# Designing a minibinder for leucine-responsive regulatory protein

The binder covers an exposed strand of leucine-responsive regulatory protein and the face of a neighbouring helix. Its second strand pairs with the target's strand, while its first helix lies alongside.

Target sequence: MNIDRIGERILQELHLDGRITNAELAAKVGLSPSACLRRVQELERTGVIKGYRVSLDSELVDRGFIVYVSIGLSTHTRSAQKEFEDAIALSSEVSECHNVTGEFEYLLRIETKDIKAYKAFHADTLGILPYVATITTHVVMDSPKDERS

Starting binder, 73 residues: HYNPNIKVTVNLFPDGAVLVSARAIGIELAAEVEDLLFEFVESIDEETSFDEVRRKARAIFETNGIRLEIIDH

Structure prediction before any mutation:
């Protein structure tokens, strides 16, 4: 489905303020409140809007220690990949898991309160993951652009 | 006498940025090198000169038998 100019404006305004009222949104994009509501509901129904999430300050919610980890598996079977992915899906510390090309199979983003919590995660979650052969660890020192949070 | 199953890379960029990574074969070895990685990262900041970054990286990693590569970009 094509997103017209008004639809793009709706998405831009929602990106800036996800708590914008329908009345304010309608006024900003030049629609009646009822037309605006229908347009937003269509974007939600079609899946262009996948949902709404809060943007959090990582430090204030005890997730300020951020590490990216590249994982190489010892075997590349689909069953090994599924076992790894299923185990990672259960971990609340892992905010992202990507199957990537290159020398590694997975790139993880891990968020914990501090180094002590990361070491516990390492022992309790990473230490039980199947088929992990290589680990490359990158500590996030600063996030000068972070639109994901 | 470097452990072939561990490598630390320190990248130095002209704008003053430092990027450090540690690669290990095996989860237990990864945990061990990560302790040193975190010690190193805590010892530097944006005011630390590259000469001091190099010196600290060698003192932490090479003295522990870890292969260290420092790349000047």
């Amino acid at each position: 489905m094509n997103i017209d100019r008004i639809g793009e404006r709706i998405l831009q305004e929602l990106h800036l303020d996800g708590r914008i009222t329908n009345a304010e949104l309608a006024a900003k994009v030049g629609l009646s409140p009822s037309a605006c509501l229908r347009r937003v509901q269509e974007l939600e129904r079609t899946g262009v809007i996948k949902g709404y999430r809060v943007s959090l300050d990582s430090e204030l919610v005890d997730r300020g220690f951020i590490v990216y980890v590249s994982i190489g598996l010892s075997t590349h079977t689909r069953s090994a990949q599924k076992e790894f992915e299923d185990a990672i899906a259960l971990s609340s510390e892992v905010s992202e898991c990507h199957n990537v090309t290159g020398e590694f199979e997975y790139l993880l983003r891990i968020e914990t309160k501090d180094i002590k919590a990361y070491k516990a995660f390492h022992a309790d979650t990473l230490g039980i993951l199947p088929y992990v052969a290589t680990i490359t660890t990158h500590v996030v020192m600063d996030s000068p652009k972070d639109e994901r949070s | 006498h470097y452990n072939p199953n561990i490598k630390v890379t320190v990248n130095l960029f002209p704008d003053g940025a430092v990027l450090v990574s540690a690669r290990a074969i095996g989860i237990e070895l990864a945990a061990e090198v990560e302790d040193l990685l975190f010690e190193f990262v805590e010892s530097i900041d944006e005011e630390t000169s590259f000469d001091e970054v190099r010196r600290k990286a060698r003192a932490i990693f090479e003295t522990n038998g870890i292969r260290l590569e420092i790349i000047d970009h």

All structures and binding outcomes here are computed, not measured. Each step mutates the template, meaning the best binder so far.

## The paired strand and the helix beside it

Is complex formation favoured or disfavoured by tyrosine in place of Arg23?

Result: Neither, as predicted, so arginine stays. Arg23 forms a salt bridge with the target's Glu103 and rests on its Thr136. Tyrosine trades these for packing against target Thr134, suggesting that the bridge is replaceable.

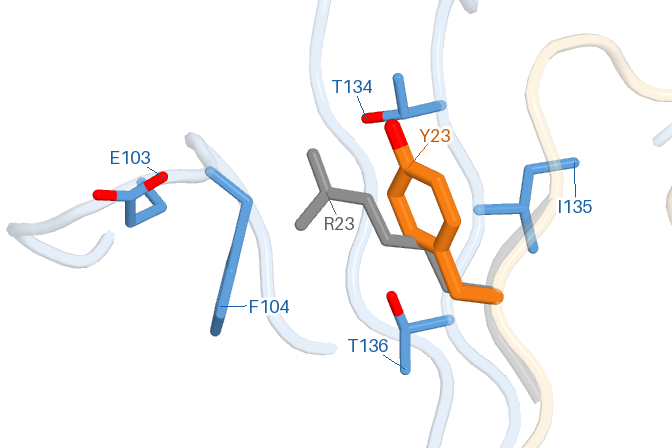
Tyrosine in place of Arg23 near Glu103, Thr134 and Thr136, with the old side chain gray, the new orange and target residues blue. Each close-up shows one of several predicted models, with close polar atoms joined by dashes; the text goes by what most predictions agree on, which may be fewer bonds.

Does threonine in place of Ala31 improve, impair or maintain binding?

Result: It likely maintains predicted binding, and is not kept. Both helix residues only graze the target's His122.

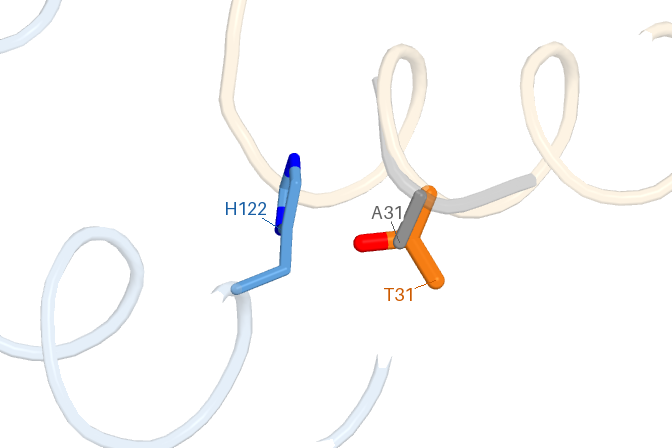
Threonine in place of Ala31, with target His122.

With glycine in place of Phe38, is binding tightened or loosened?

Result: Greatly loosened, by the look of the model. Phe38 reaches from the helix into a hydrophobic patch of target Phe65, Ile115, Tyr118 and Val139. With glycine, no reliable complex emerges, probably because the patch is left unfilled and the helix is less stable.

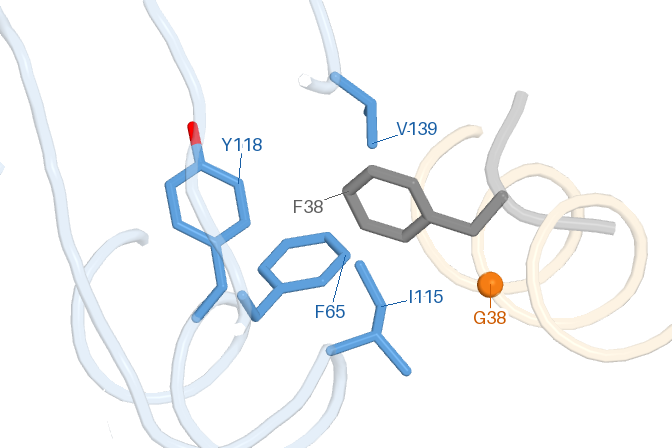
Glycine in place of Phe38, with target Phe65, Ile115, Tyr118 and Val139.

Do serine in place of Ala17, tyrosine in place of Arg23 and lysine in place of Ile25 leave the target bound more firmly?

Result: Yes, more firmly in the prediction, and this becomes the template. Position 17 has no lasting target contact either way. Tyrosine again packs against target Thr134, while lysine only brushes that residue, which isoleucine had packed against. Tyrosine alone was neutral, and the contacts do not explain the trio's gain.

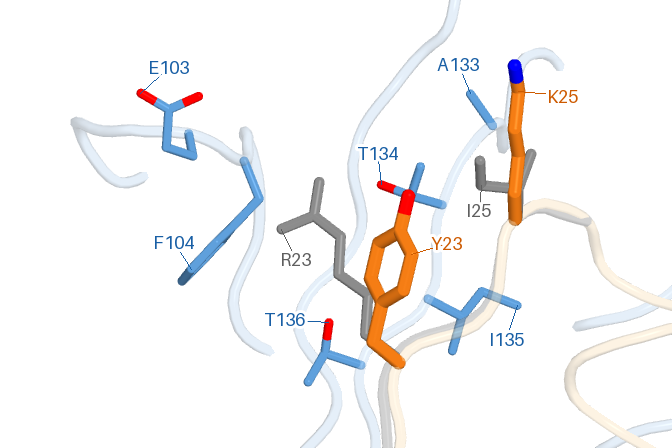
Tyrosine in place of Arg23 and lysine in place of Ile25, near target Glu103, Ala133 and Thr134.

Is the complex favoured or disfavoured by arginine in place of Ser21?

Result: Disfavoured, according to the prediction. The template's serine hydrogen-bonds to target His138. Arginine lies against that residue and target Thr136 without the bond, so a short polar group seems the better fit.

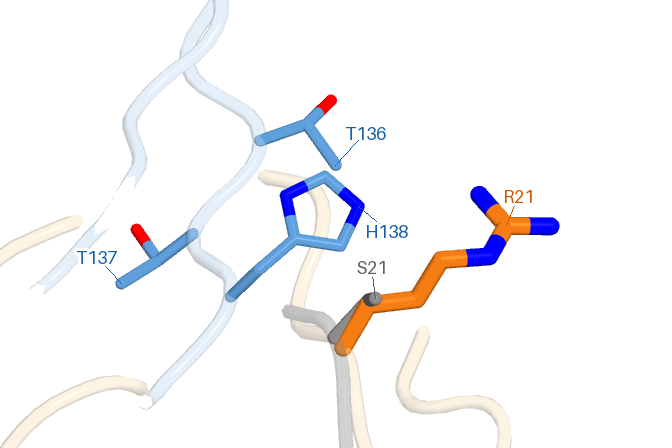
Arginine in place of Ser21, with target Thr136 and His138.

Would methionine in place of Ile27 improve, impair or maintain binding?

Result: Binding is expected to hold steady, and isoleucine stays. At the start of the binder's helix, it nestles against target Leu126, Val132 and Ile135. Methionine also reaches the target's His122 and Gly127, but either hydrophobic side chain appears sufficient.

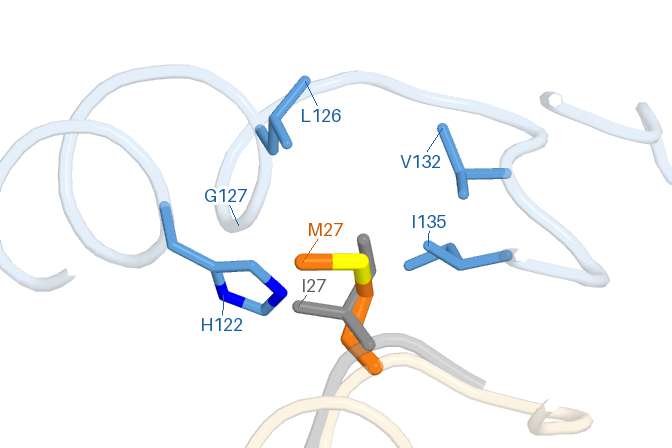
Methionine in place of Ile27, with target His122, Leu126, Val132 and Ile135.

With arginine in place of Leu19, glycine in place of Tyr23 and glutamine in place of Lys25, does binding tighten or loosen?

Result: It loosens in the model. Position 19 loses its faint touch on target Val139, and glutamine takes over from tyrosine against target Thr134. Glycine may make the pairing strand too flexible, though its effect is not isolated.

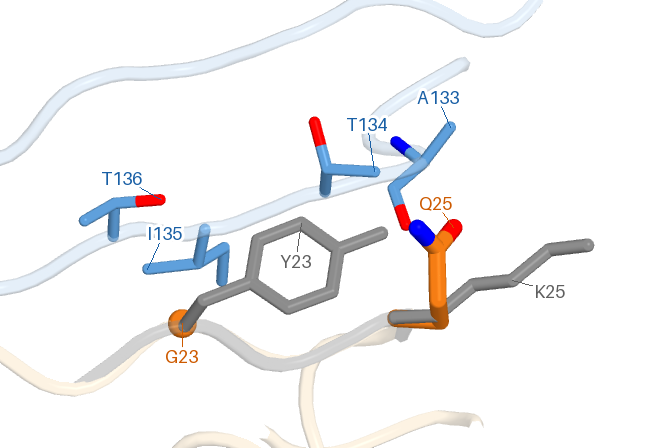
Glycine in place of Tyr23 and glutamine in place of Lys25, along target Ala133 to Thr136.

Is the target held more firmly with phenylalanine in place of Tyr23 and leucine in place of Val41?

Result: No, less firmly, as computed. Phenylalanine keeps the contact with target Thr134. Leucine adds target Met141 to valine's contact with Val139, but the binder's Leu37 comes away from target Thr137 and Val139. The longer side chain may displace the helix, although either mutation could contribute.

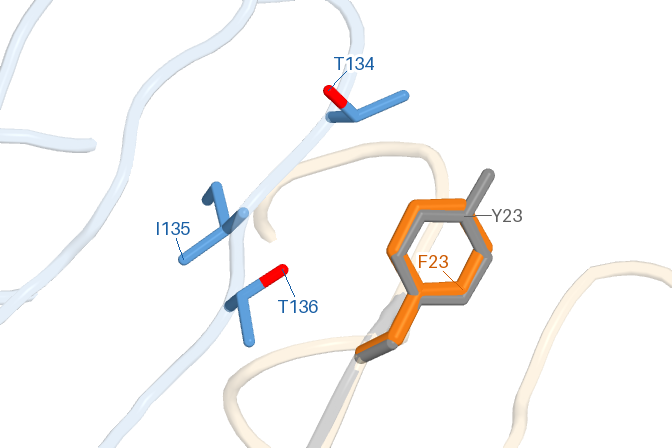
Phenylalanine in place of Tyr23, with target Thr134, Ile135 and Thr136.

## Where strand and helix meet the target

Is complex formation favoured or disfavoured by threonine in place of Ser21, glutamate in place of Ala24 and alanine in place of Glu34?

Result: Strongly disfavoured in the prediction, with no trustworthy placement of the binder. In the template, Ser21 bonds to target His138, Ala24 pairs its backbone with target Ile135, and Glu34 hydrogen-bonds to target Tyr118, His122 and Thr137. Alanine cannot supply that network, a plausible cause, but the other mutations may share the blame.

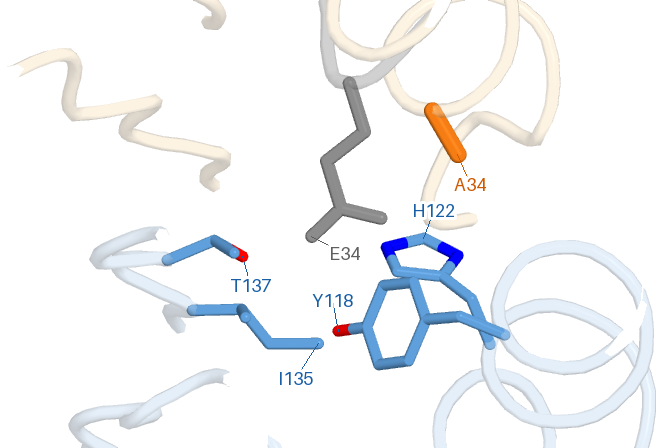
Alanine in place of Glu34, with target Tyr118, His122 and Thr137.

Do methionine in place of Ala24 and serine in place of Lys25 improve, impair or maintain binding?

Result: They likely impair it severely; the modelled binder finds no convincing position. Lys25 hardly meets the target, whereas Ala24 sits within the strand pairing. A larger side chain there may crowd the interface, which would also fit the glutamate variant, though neither is tested alone.

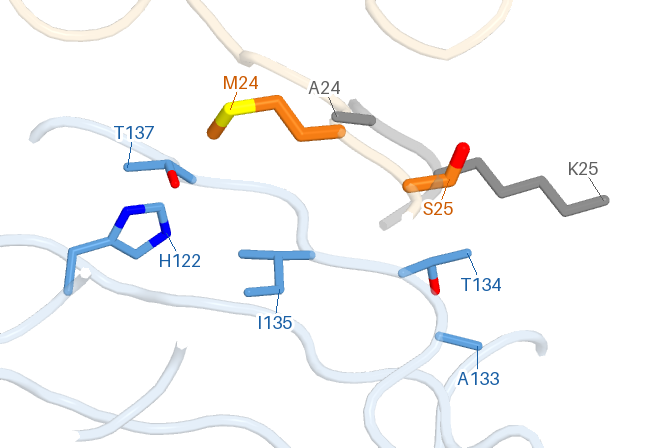
Methionine in place of Ala24 and serine in place of Lys25, near target His122, Thr134 and Ile135.

With arginine in place of Phe38, is binding tightened or loosened?

Result: Predicted binding is much looser, and no dependable complex forms. Arginine offers bulk, but would bring a charge into the hydrophobic patch around target Phe65 and Ile115. Size alone seems insufficient.

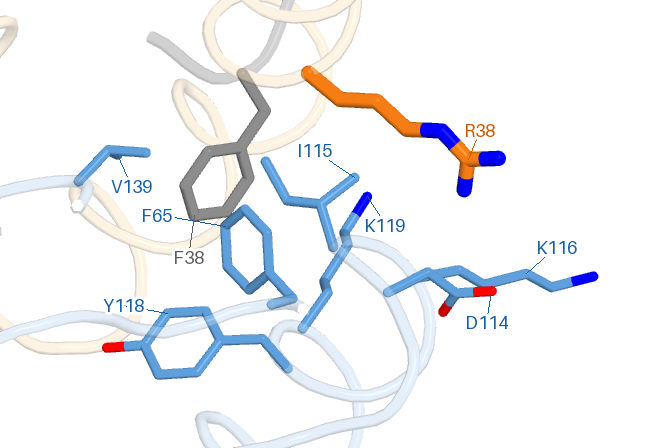
Arginine in place of Phe38, with target Phe65, Ile115, Tyr118 and Lys119.

Do isoleucine in place of Val20, isoleucine in place of Leu37 and histidine in place of Phe38 give a firmer hold?

Result: No, a far weaker one is predicted, with the binder's placement uncertain. Val20 skims the target strand, and Leu37 rests on its Thr137 and Val139. A smaller, more polar ring at 38 fits the earlier losses there, but the isoleucines may also matter.

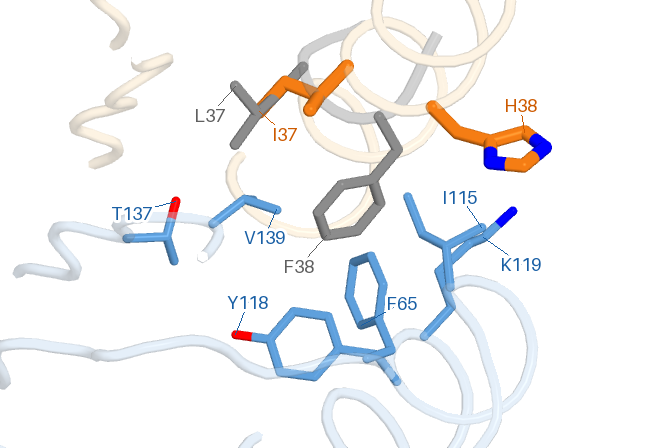
Histidine in place of Phe38 and isoleucine in place of Leu37, near target Phe65, Tyr118 and Val139.

## The helix and its surroundings

Is the complex favoured or disfavoured by serine in place of Ala30 and leucine in place of Phe40?

Result: Favoured in the model, and both mutations enter the template. Serine preserves alanine's packing against target Ile135 and adds a hydrogen bond to target His122. Neither residue at 40 steadily contacts the target. The new bond is an appealing explanation, but leucine could act through the binder's fold.

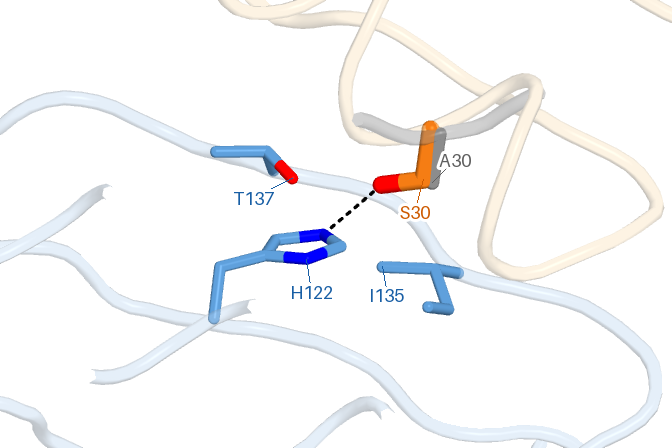
Serine in place of Ala30, with target His122, Ile135 and Thr137.

Would aspartate in place of Asn11, arginine in place of Tyr23 and glutamine in place of Glu42 improve, impair or maintain binding?

Result: They are expected to impair it greatly. Position 11, in the first strand, stays clear of the target. Arginine leaves target Thr134 and restores the bridge to Glu103, and glutamine packs against target Ile115 as glutamate did. These contacts leave so large a loss unexplained.

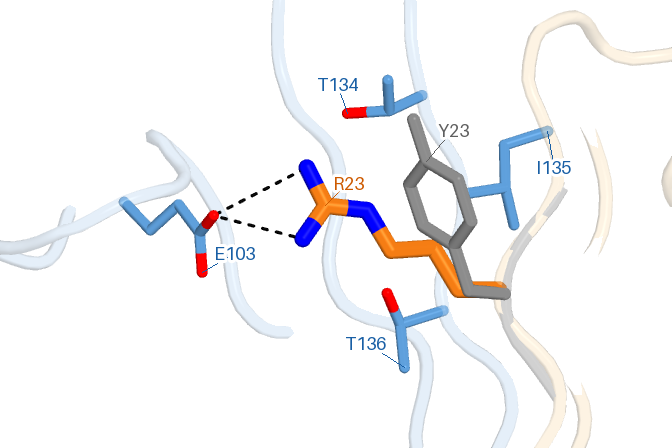
Arginine in place of Tyr23, with target Glu103, Thr134 and Thr136.

With leucine in place of Val41 alone, does binding tighten or loosen?

Result: It loosens sharply, going by the prediction. Valine fits against target Val139 and Met141, whereas leucine merely grazes target Ile115. The binder's Glu34 and Ile44 also lose packing against target Tyr118 and Met141, respectively. As in the earlier leucine variant, the extra length seems to unseat the helix.

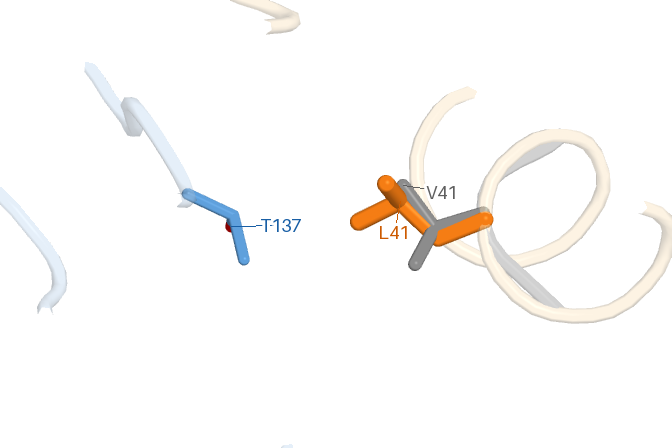
Leucine in place of Val41 near target Thr137, with the old binder overlaid on the new pose.

Does arginine in place of Glu32 leave the target bound more firmly?

Result: Yes, the modelled hold is firmer, and the mutation is kept. Neither helix residue makes a lasting target contact. Elsewhere, the binder's Val18 gains a backbone hydrogen bond with target Met141, while Ser21 and Phe38 lose packing against target His138 and Val139, respectively. Any benefit from reversing the charge is presumably indirect.

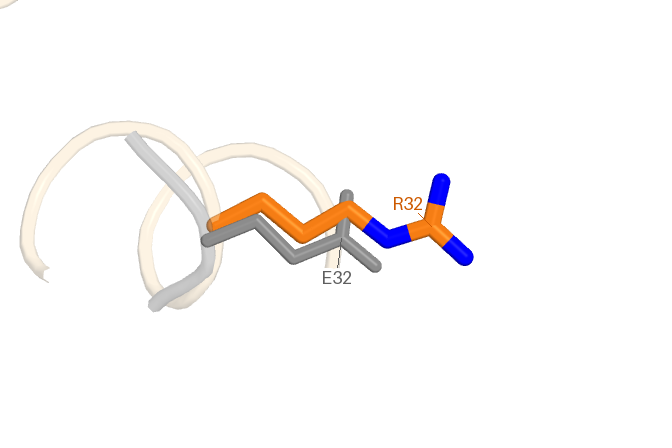
Arginine in place of Glu32, with no target residue near enough to be drawn.

## What this surface asks of a binder

The best design carries Ser17, Tyr23, Lys25, Ser30, Arg32 and Leu40. Its predicted binding is far better than the starting binder's, and its interface is modelled with confidence.

Final sequence: HYNPNIKVTVNLFPDGSVLVSAYAKGIELSARVEDLLFELVESIDEETSFDEVRRKARAIFETNGIRLEIIDH

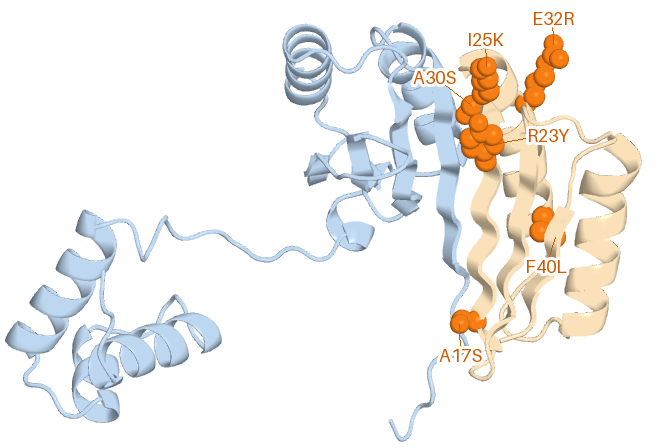
The final complex, with the target pale blue, the binder pale orange and side chains that differ from the start as orange spheres.

The predictions favour a binder strand whose positions 18, 20, 22 and 24, with loop residue Gly26, make backbone hydrogen bonds along target Ala133 to Met141. A short hydrogen-bonding side chain suits position 21, and position 24 probably needs to stay small. Position 23 accepts arginine or tyrosine in the starting design.

On the helix, they favour hydrophobic phenylalanine at 38, compact valine at 41, and isoleucine or methionine at 27. The best design also keeps Leu37 against the target strand and Asp35 in a salt bridge with target Lys119. Glu34 and Ser30 supply hydrogen bonds around target His122, though neither is tested alone.

The clearest mutations to avoid are glycine or arginine at 38, leucine at 41 and arginine at 21.